Designing a minibinder against Holliday junction resolvase

The target is Holliday junction resolvase: MEDDWTHHGKVRAREAGGELTLVVDGLTTQGKYYKPLIYEFFRKSWRGSRPAWGEFSVEIGMEYVGEPPWMDLDNLAKALLDAIKGYAFHDDAQVARLLVERRPGERERIIIQVRKLNSNLMRRTLEG

The starting binder is: SPPLTPQERRFLRDFYMFIDDVVEFDDAYVAKGFAEEIAEDIKSPRVLREQIRRLRRILREAEREDPGKARTVRGILEAYREALRRAQ

This is the structural model for those sequences.
């Protein structure tokens, strides 16, 4: 687990099984705070895959402790997609599936999971 | 002085998450740009003054030991001072 991760500050990420997982330690009440943290991580430390064309599935989890934070999930998603654009994919229009949820956890953090969708699989799913 | 409002507490909590990482950026121009975007929403002179006090402490330490960090912190501090001027 720890051996696979690239770390910088509050941000860590890994790739496994065609999925990029990014974790940000801590929660903010304003999504714009995530952009500088994620920017610096990708700029200084990330040596993995480069952004690709095609369609992507993005899942975002906000883990909280105690009371759920008061934060609009759509604002959070918008800020996080903006922060990973240019690193995971080129343009937000490439996101064909987006899941955003808050859930209880053992520590406060944001988890972002990004997976490139298979063209054949995506076509079958939409048509079938 | 009166207790902090819930919004003021949120701004200070978010500042602590933001500032520890951004002061370490080696691109002072980028750090200042992010700080400008964040500080413009605060509007509270009380919160901005507290954040400026913290930044000034960090700057004094950096000026002694880390000139690159000092440059970055000066840019961030500039952004917060401008936001304070606009909020008063």
């Amino acid at each position: 687990m720890e051996d696979d991760w690239t770390h910088h500050g509050k941000v860590r990420a890994r790739e496994a099984g065609g999925e990029l997982t990014l974790v940000v330690d801590g929660l903010t009440t304003q999504g714009k705070y995530y952009k500088p943290l994620i920017y610096e991580f990708f700029r200084k430390s990330w040596r993995g895959s480069r952004p690709a064309w095609g369609e992507f599935s993005v899942e975002i989890g906000m883990e909280y402790v105690g009371e759920p934070p008061w934060m609009d999930l759509d604002n959070l998603a918008k800020a996080l997609l903006d922060a990973i654009k240019g690193y995971a994919f080129h343009d937000d229009a490439q996101v064909a599936r987006l899941l955003v949820e808050r859930r209880p956890g053992e520590r406060e953090r944001i988890i972002i999971q990004v997976r490139k969708l298979n063209s054949n699989l995506m076509r079958r799913t939409l048509e079938g | 002085s009166p207790p902090l409002t819930p919004q003021e507490r949120r701004f200070l909590r978010d500042f602590y998450m933001f500032i520890d990482d951004v002061v370490e950026f080696d691109d002072a121009y980028v750090a200042k740009g992010f700080a400008e975007e964040i500080a413009e929403d605060i509007k509270s002179p009380r919160v901005l003054r507290e954040q400026i006090r913290r930044l000034r402490r960090i700057l004094r330490e950096a000026e002694r030991e880390d000139p690159g960090k000092a440059r970055t912190v000066r840019g961030i501090l500039e952004a917060y001072r401008e936001a304070l001027r606009r909020a008063q």

All structures and binding effects here are computational predictions, with no experimental measurements behind them.

What happens with F25N/E37Y? The binder's loop residue Phe25 rests on the target's Pro36 and Glu40, while its Glu37 makes a backbone hydrogen bond to target Lys32. Predicted affinity falls sharply, and the starting design remains the parent. No reliable binding pose emerges, and the two substitutions cannot be judged separately.

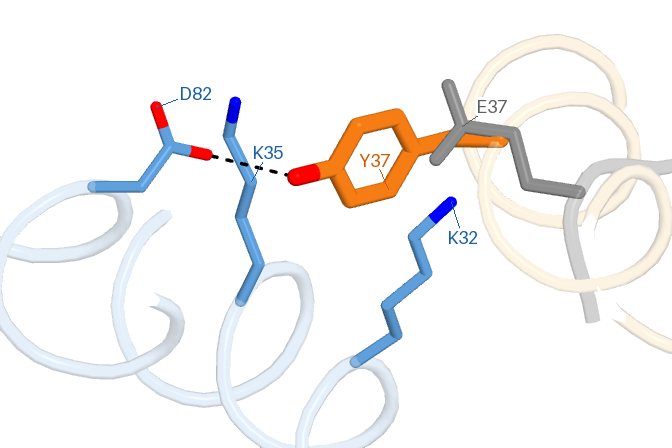
E37Y near target Lys32, Lys35 and Asp82, with the old side chain gray, the new one orange and target residues blue. Dashes in these pictures mark polar contacts in a single prediction; some don't hold up in repeat predictions, and the text doesn't count them.

How does F18Q fare? Phe18, on the binder's first helix, lies against target Tyr33 and Pro36. The calculation strongly disfavors the substitution and cannot place the binder with confidence. Polar glutamine is probably a poor replacement for an aromatic face between these two rings.

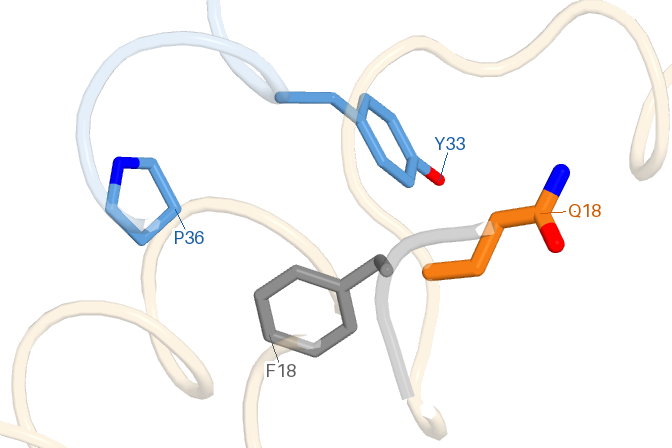
F18Q, overlaid on the parent's pose, with target Tyr33 and Pro36.

What about F11D, on the same helix? Binder Phe11 leans on target Gln30. This step is predicted to be beneficial, and the variant becomes the parent. Asp11 only grazes the target's Gln30 and Tyr33, so the ring seems dispensable, although the contacts do not explain the gain.

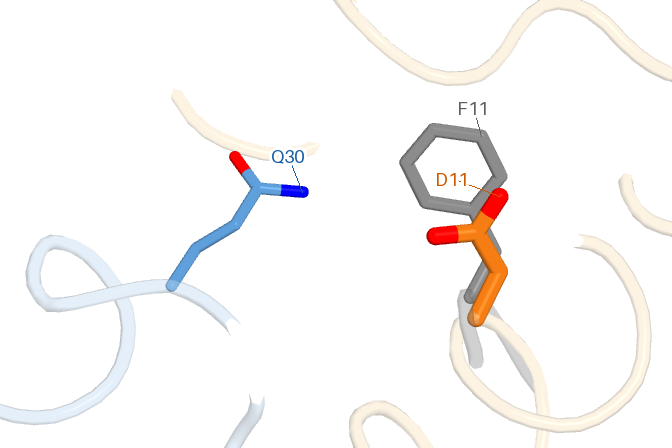
F11D beside target Gln30.

Can leucine stand in for phenylalanine in F34L? Phe34, on the binder's second helix, covers target Lys35, Pro36 and Tyr39. Predicted affinity falls steeply, with no dependable pose. Leucine is still hydrophobic, which suggests that this patch needs the breadth or flatness of a ring.

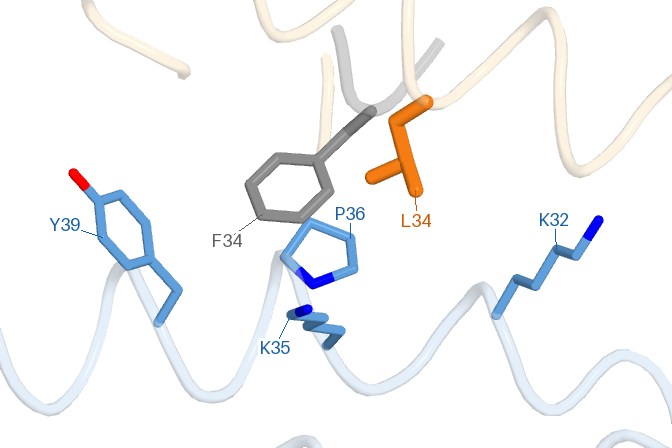
F34L with target Lys32, Lys35, Pro36 and Tyr39.

What does F25K/E37Y do? Binder Phe25 still sits on target Pro36 and Glu40, and Glu37 now just brushes target Lys32. The pair is predicted to be highly deleterious. Lysine could in principle pair with Glu40, but no convincing complex forms. Tyr37 is shared with the first step, making it a suspect, though it is never tested alone.

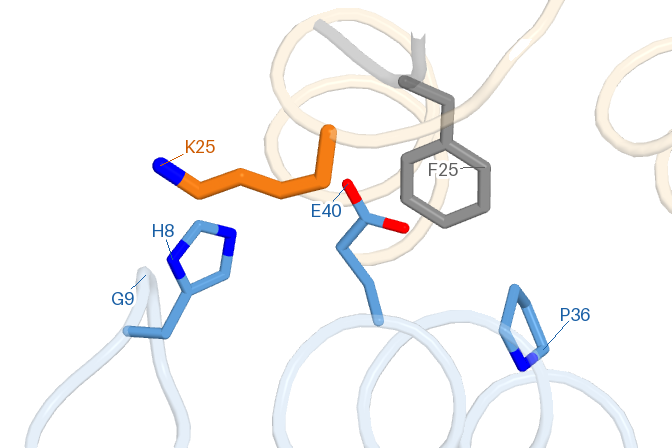
F25K, overlaid on the parent's pose, with target His8, Gly9, Pro36 and Glu40.

How do the conservative substitutions D11N/F25Y compare? Binder Asp11 skims target Gln30 and Tyr33, and Phe25 meets Pro36 and Glu40. The calculation disfavors them by a wide margin. Asn11 stays peripheral, while Tyr25 keeps Glu40 but leaves Pro36. Binder Asp20 also gains a salt bridge to target Lys10, and these mixed shifts do not readily account for so large a drop.

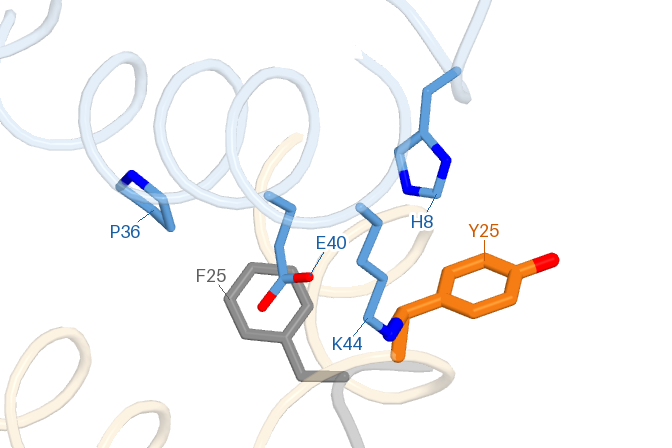
F25Y with target His8, Pro36, Glu40 and Lys44.

What comes of M17Q/F34M/I38D? Binder Met17 makes a backbone hydrogen bond to target Lys10 and nestles against it, Gly26, Thr28 and Leu37. Phe34 covers the target's Lys35, Pro36 and Tyr39, and Ile38 touches its Lys32 and Tyr33. Predicted affinity falls heavily, leaving the pose uncertain. Giving up a ring while making two nonpolar positions polar may remove too much hydrophobic contact.

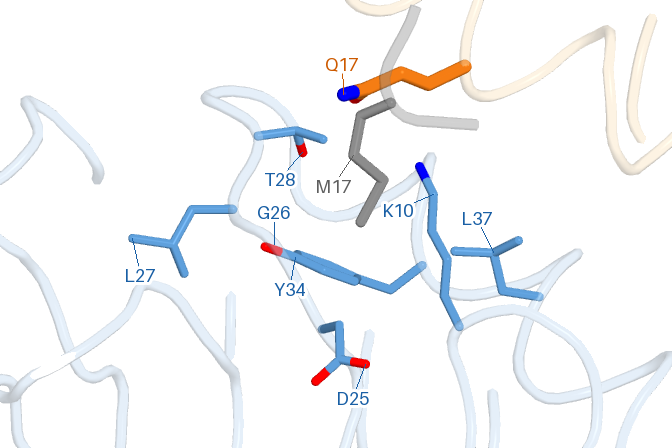
M17Q with target Lys10, Asp25, Gly26, Leu27, Thr28, Tyr34 and Leu37.

And F34N/I38M/D41Y, all on the second helix? Besides the packing of Phe34 and Ile38, this alters binder Asp41, which forms a salt bridge with target Lys32. The step is strongly disfavored by the calculation, and no trustworthy pose results. Losing both the ring and the charge pair is a plausible cause.

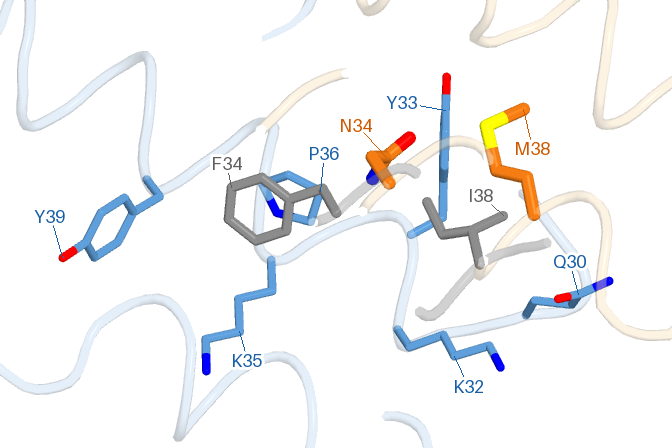
F34N/I38M with target Gln30, Lys32, Tyr33, Lys35, Pro36 and Tyr39.

Where does D21G/F34M lead? Binder Asp21 holds target Lys10 by a salt bridge and a hydrogen bond to its backbone, and touches Leu37; Phe34 lies on the Lys35, Pro36 and Tyr39 patch. Predicted affinity falls a long way, and the binder's placement is unresolved. Glycine cannot pair with lysine and tends to loosen helices, but losing Phe34 might be enough by itself.

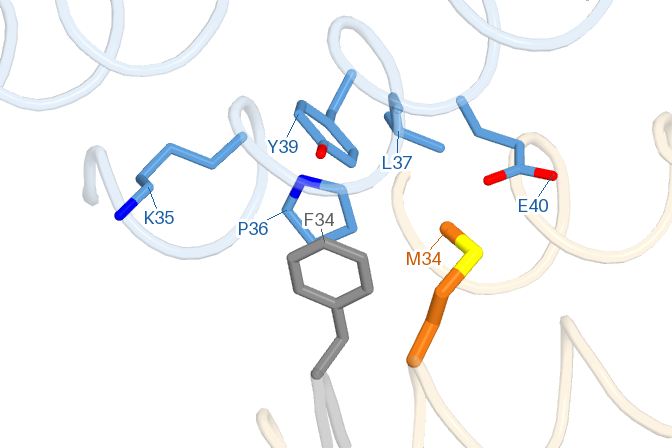
F34M with target Lys35, Pro36, Leu37, Tyr39 and Glu40.

What is the effect of M17L/V22I/F25Q? Binder Met17 contacts target Lys10, Gly26, Thr28 and Leu37, Val22 hardly reaches Pro36, and Phe25 rests on Pro36 and Glu40. Predicted affinity rises, and all three substitutions pass into the new parent.

Leu17 keeps only the backbone hydrogen bond to Lys10, while binder Phe18 spreads onto Lys10 and Gly26. Ile22 packs against Tyr33 and Pro36, and Gln25 hydrogen-bonds to the Pro36 backbone. Binder Arg10 and Asp14 lose some contact with target Thr29. The helix appears to settle into a better fit, though no single substitution can take the credit.

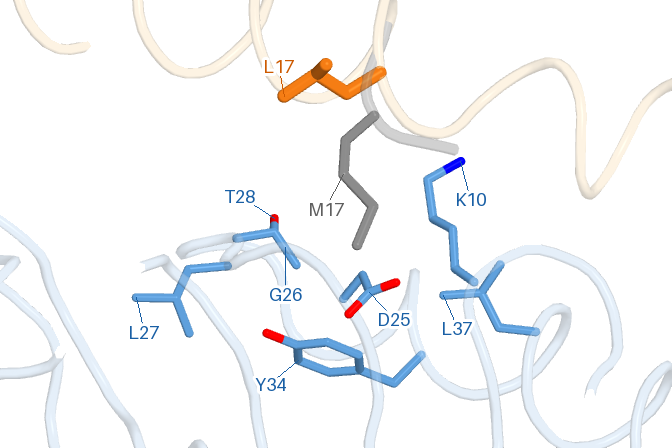
M17L with target Lys10, Asp25, Gly26, Leu27, Thr28, Tyr34 and Leu37.

How does the complex respond to R13E/D21L? Binder Arg13 forms a salt bridge with target Glu108, and Asp21 forms one with Lys10 while touching Leu37. The pair is predicted to be severely deleterious and yields no credible pose. Both charge pairs are removed, and Glu13 would probably repel Glu108.

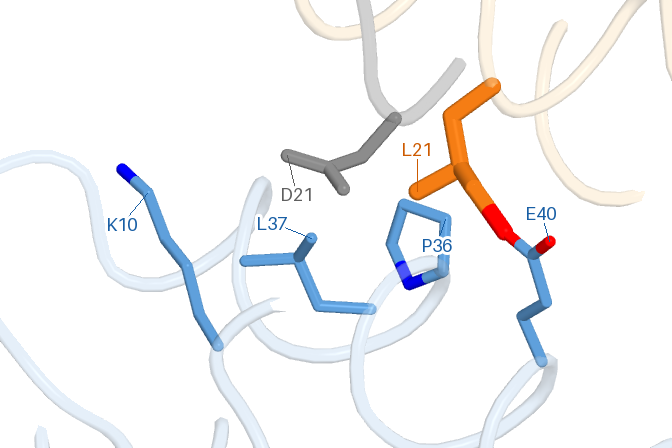
D21L with target Lys10, Pro36, Leu37 and Glu40.

What if two side chains shrink, in D14S/F18L? Binder Asp14 hydrogen-bonds to target Thr28 and the Thr29 backbone and touches Tyr33. Phe18 now spans the target's Lys10, Gly26, Leu27, Thr28, Tyr33 and Leu37. Predicted affinity falls markedly. Ser14 retains the Thr28 bond and the Tyr33 contact, but Leu18 reaches only Tyr33. As with F18Q, the missing ring is the likelier cause.

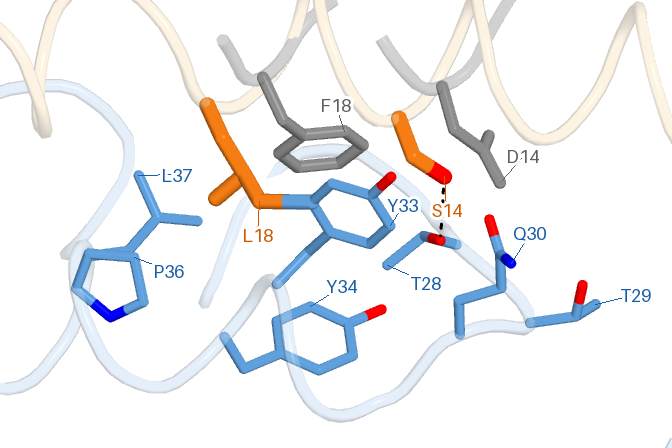
D14S/F18L with target Thr28, Thr29, Gln30, Tyr33, Tyr34, Pro36 and Leu37.

What follows from D14A/G68Q? Binder Asp14 has those same hydrogen bonds to target Thr28 and Thr29, whereas Gly68, on the fourth helix, makes no lasting target contact. The calculation favors this step, giving a new parent. Ala14 tucks against target Gln30 and Tyr33, and Gln68 stays clear of the interface. Binder Leu17 gains target Gly26, Phe18 trades Leu27 for Tyr34, and Gln25 loses its bond to Pro36. Alanine may avoid the cost of burying a charge, and both substitutions could steady their helices, but their shares are unknown.

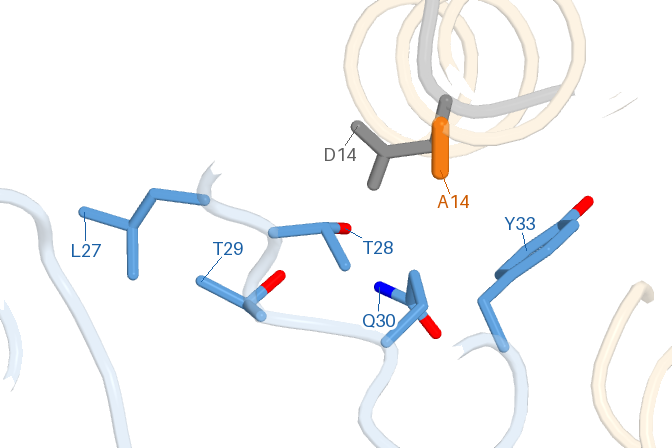
D14A with target Leu27, Thr28, Thr29, Gln30 and Tyr33.

How does the larger side chain of I38Y do? Binder Ile38 sits against target Lys32 and Tyr33. Predicted affinity falls substantially. Tyr38 adds hydrogen bonds involving the backbone at both residues and reaches Pro36, yet binder Ala14, Phe18 and Asp21 lose packing on target Gln30, Gly26 and Lys10, respectively. The extra bulk may nudge the first helix out of place.

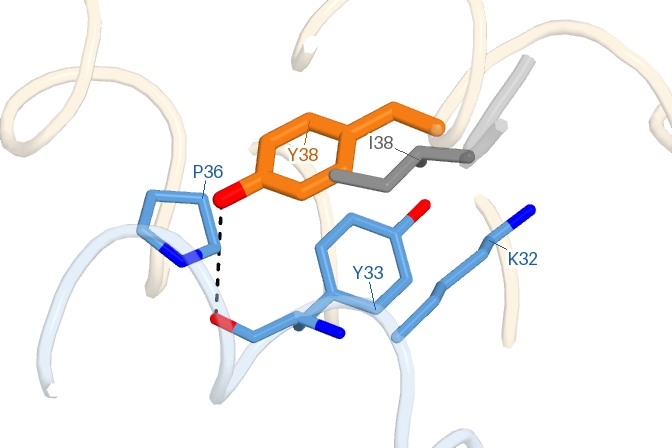
I38Y with target Lys32, Tyr33 and Pro36.

What does L17G change? Binder Leu17 touches target Gly26 and makes a backbone hydrogen bond to Lys10. The substitution is predicted to be strongly deleterious. Gly17 scarcely meets Lys10, and binder Arg13 loses its hydrogen bond to the target's Leu27 backbone. Glycine probably costs both packing and helix rigidity.

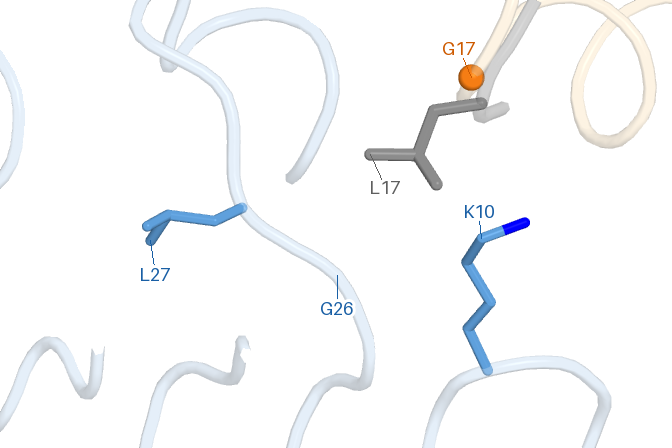
L17G with target Lys10, Gly26 and Leu27.

And what of F15V/D21L? Binder Phe15 only brushes target Tyr33, while Asp21 pairs with Lys10 and touches Leu37. The calculation heavily disfavors the combination and finds no reliable pose. Every variant lacking Asp21 fares poorly, pointing to its salt bridge, although each carries another substitution too.

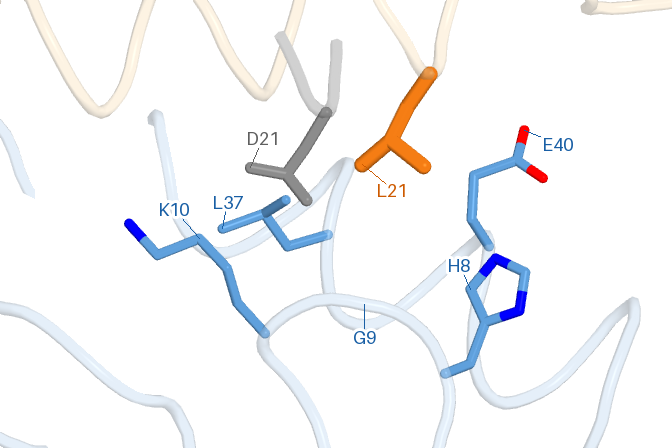
D21L with target His8, Gly9, Lys10, Leu37 and Glu40.

The best design carries F11D/D14A/M17L/V22I/F25Q/G68Q. It has a confidently modelled interface and is predicted to bind far better than the starting binder.

Its sequence is: SPPLTPQERRDLRAFYLFIDDIVEQDDAYVAKGFAEEIAEDIKSPRVLREQIRRLRRILREAEREDPQKARTVRGILEAYREALRRAQ

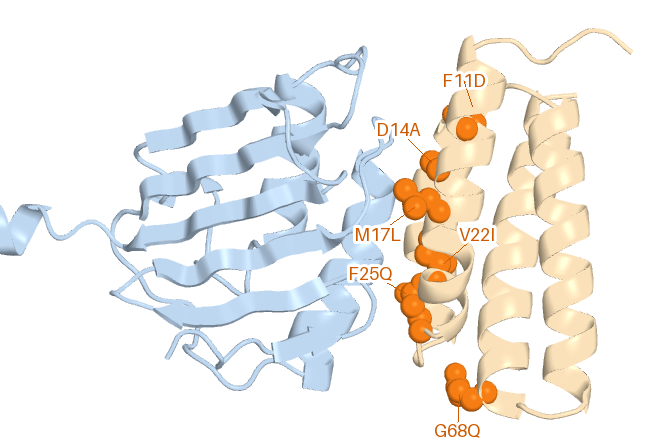
The final complex, with the target pale blue, the binder pale orange and side chains that differ from the start as orange spheres.

For this target, the predictions favor a hydrophobic center with two binder phenylalanines: Phe18 among target Gly26, Thr28, Tyr33, Tyr34 and Leu37, and Phe34 over Lys35, Pro36 and Tyr39. Around them, the favored design has a small Ala14 and aliphatic side chains at 17, 22, 30 and 38, with polar residues accommodated at 11 and 25.

At the rim, it matches the target's charges: binder Arg13 pairs with Glu108, Asp21 with Lys10, Asp26 with Arg43 and Lys44, Glu37 with Lys35, and Asp41 with Lys32. The calculations argue against replacing either central ring, placing glycine at 17 or crowding position 38 with tyrosine. Removing the rim's charge pairs also looks costly, though that evidence comes only from combined substitutions.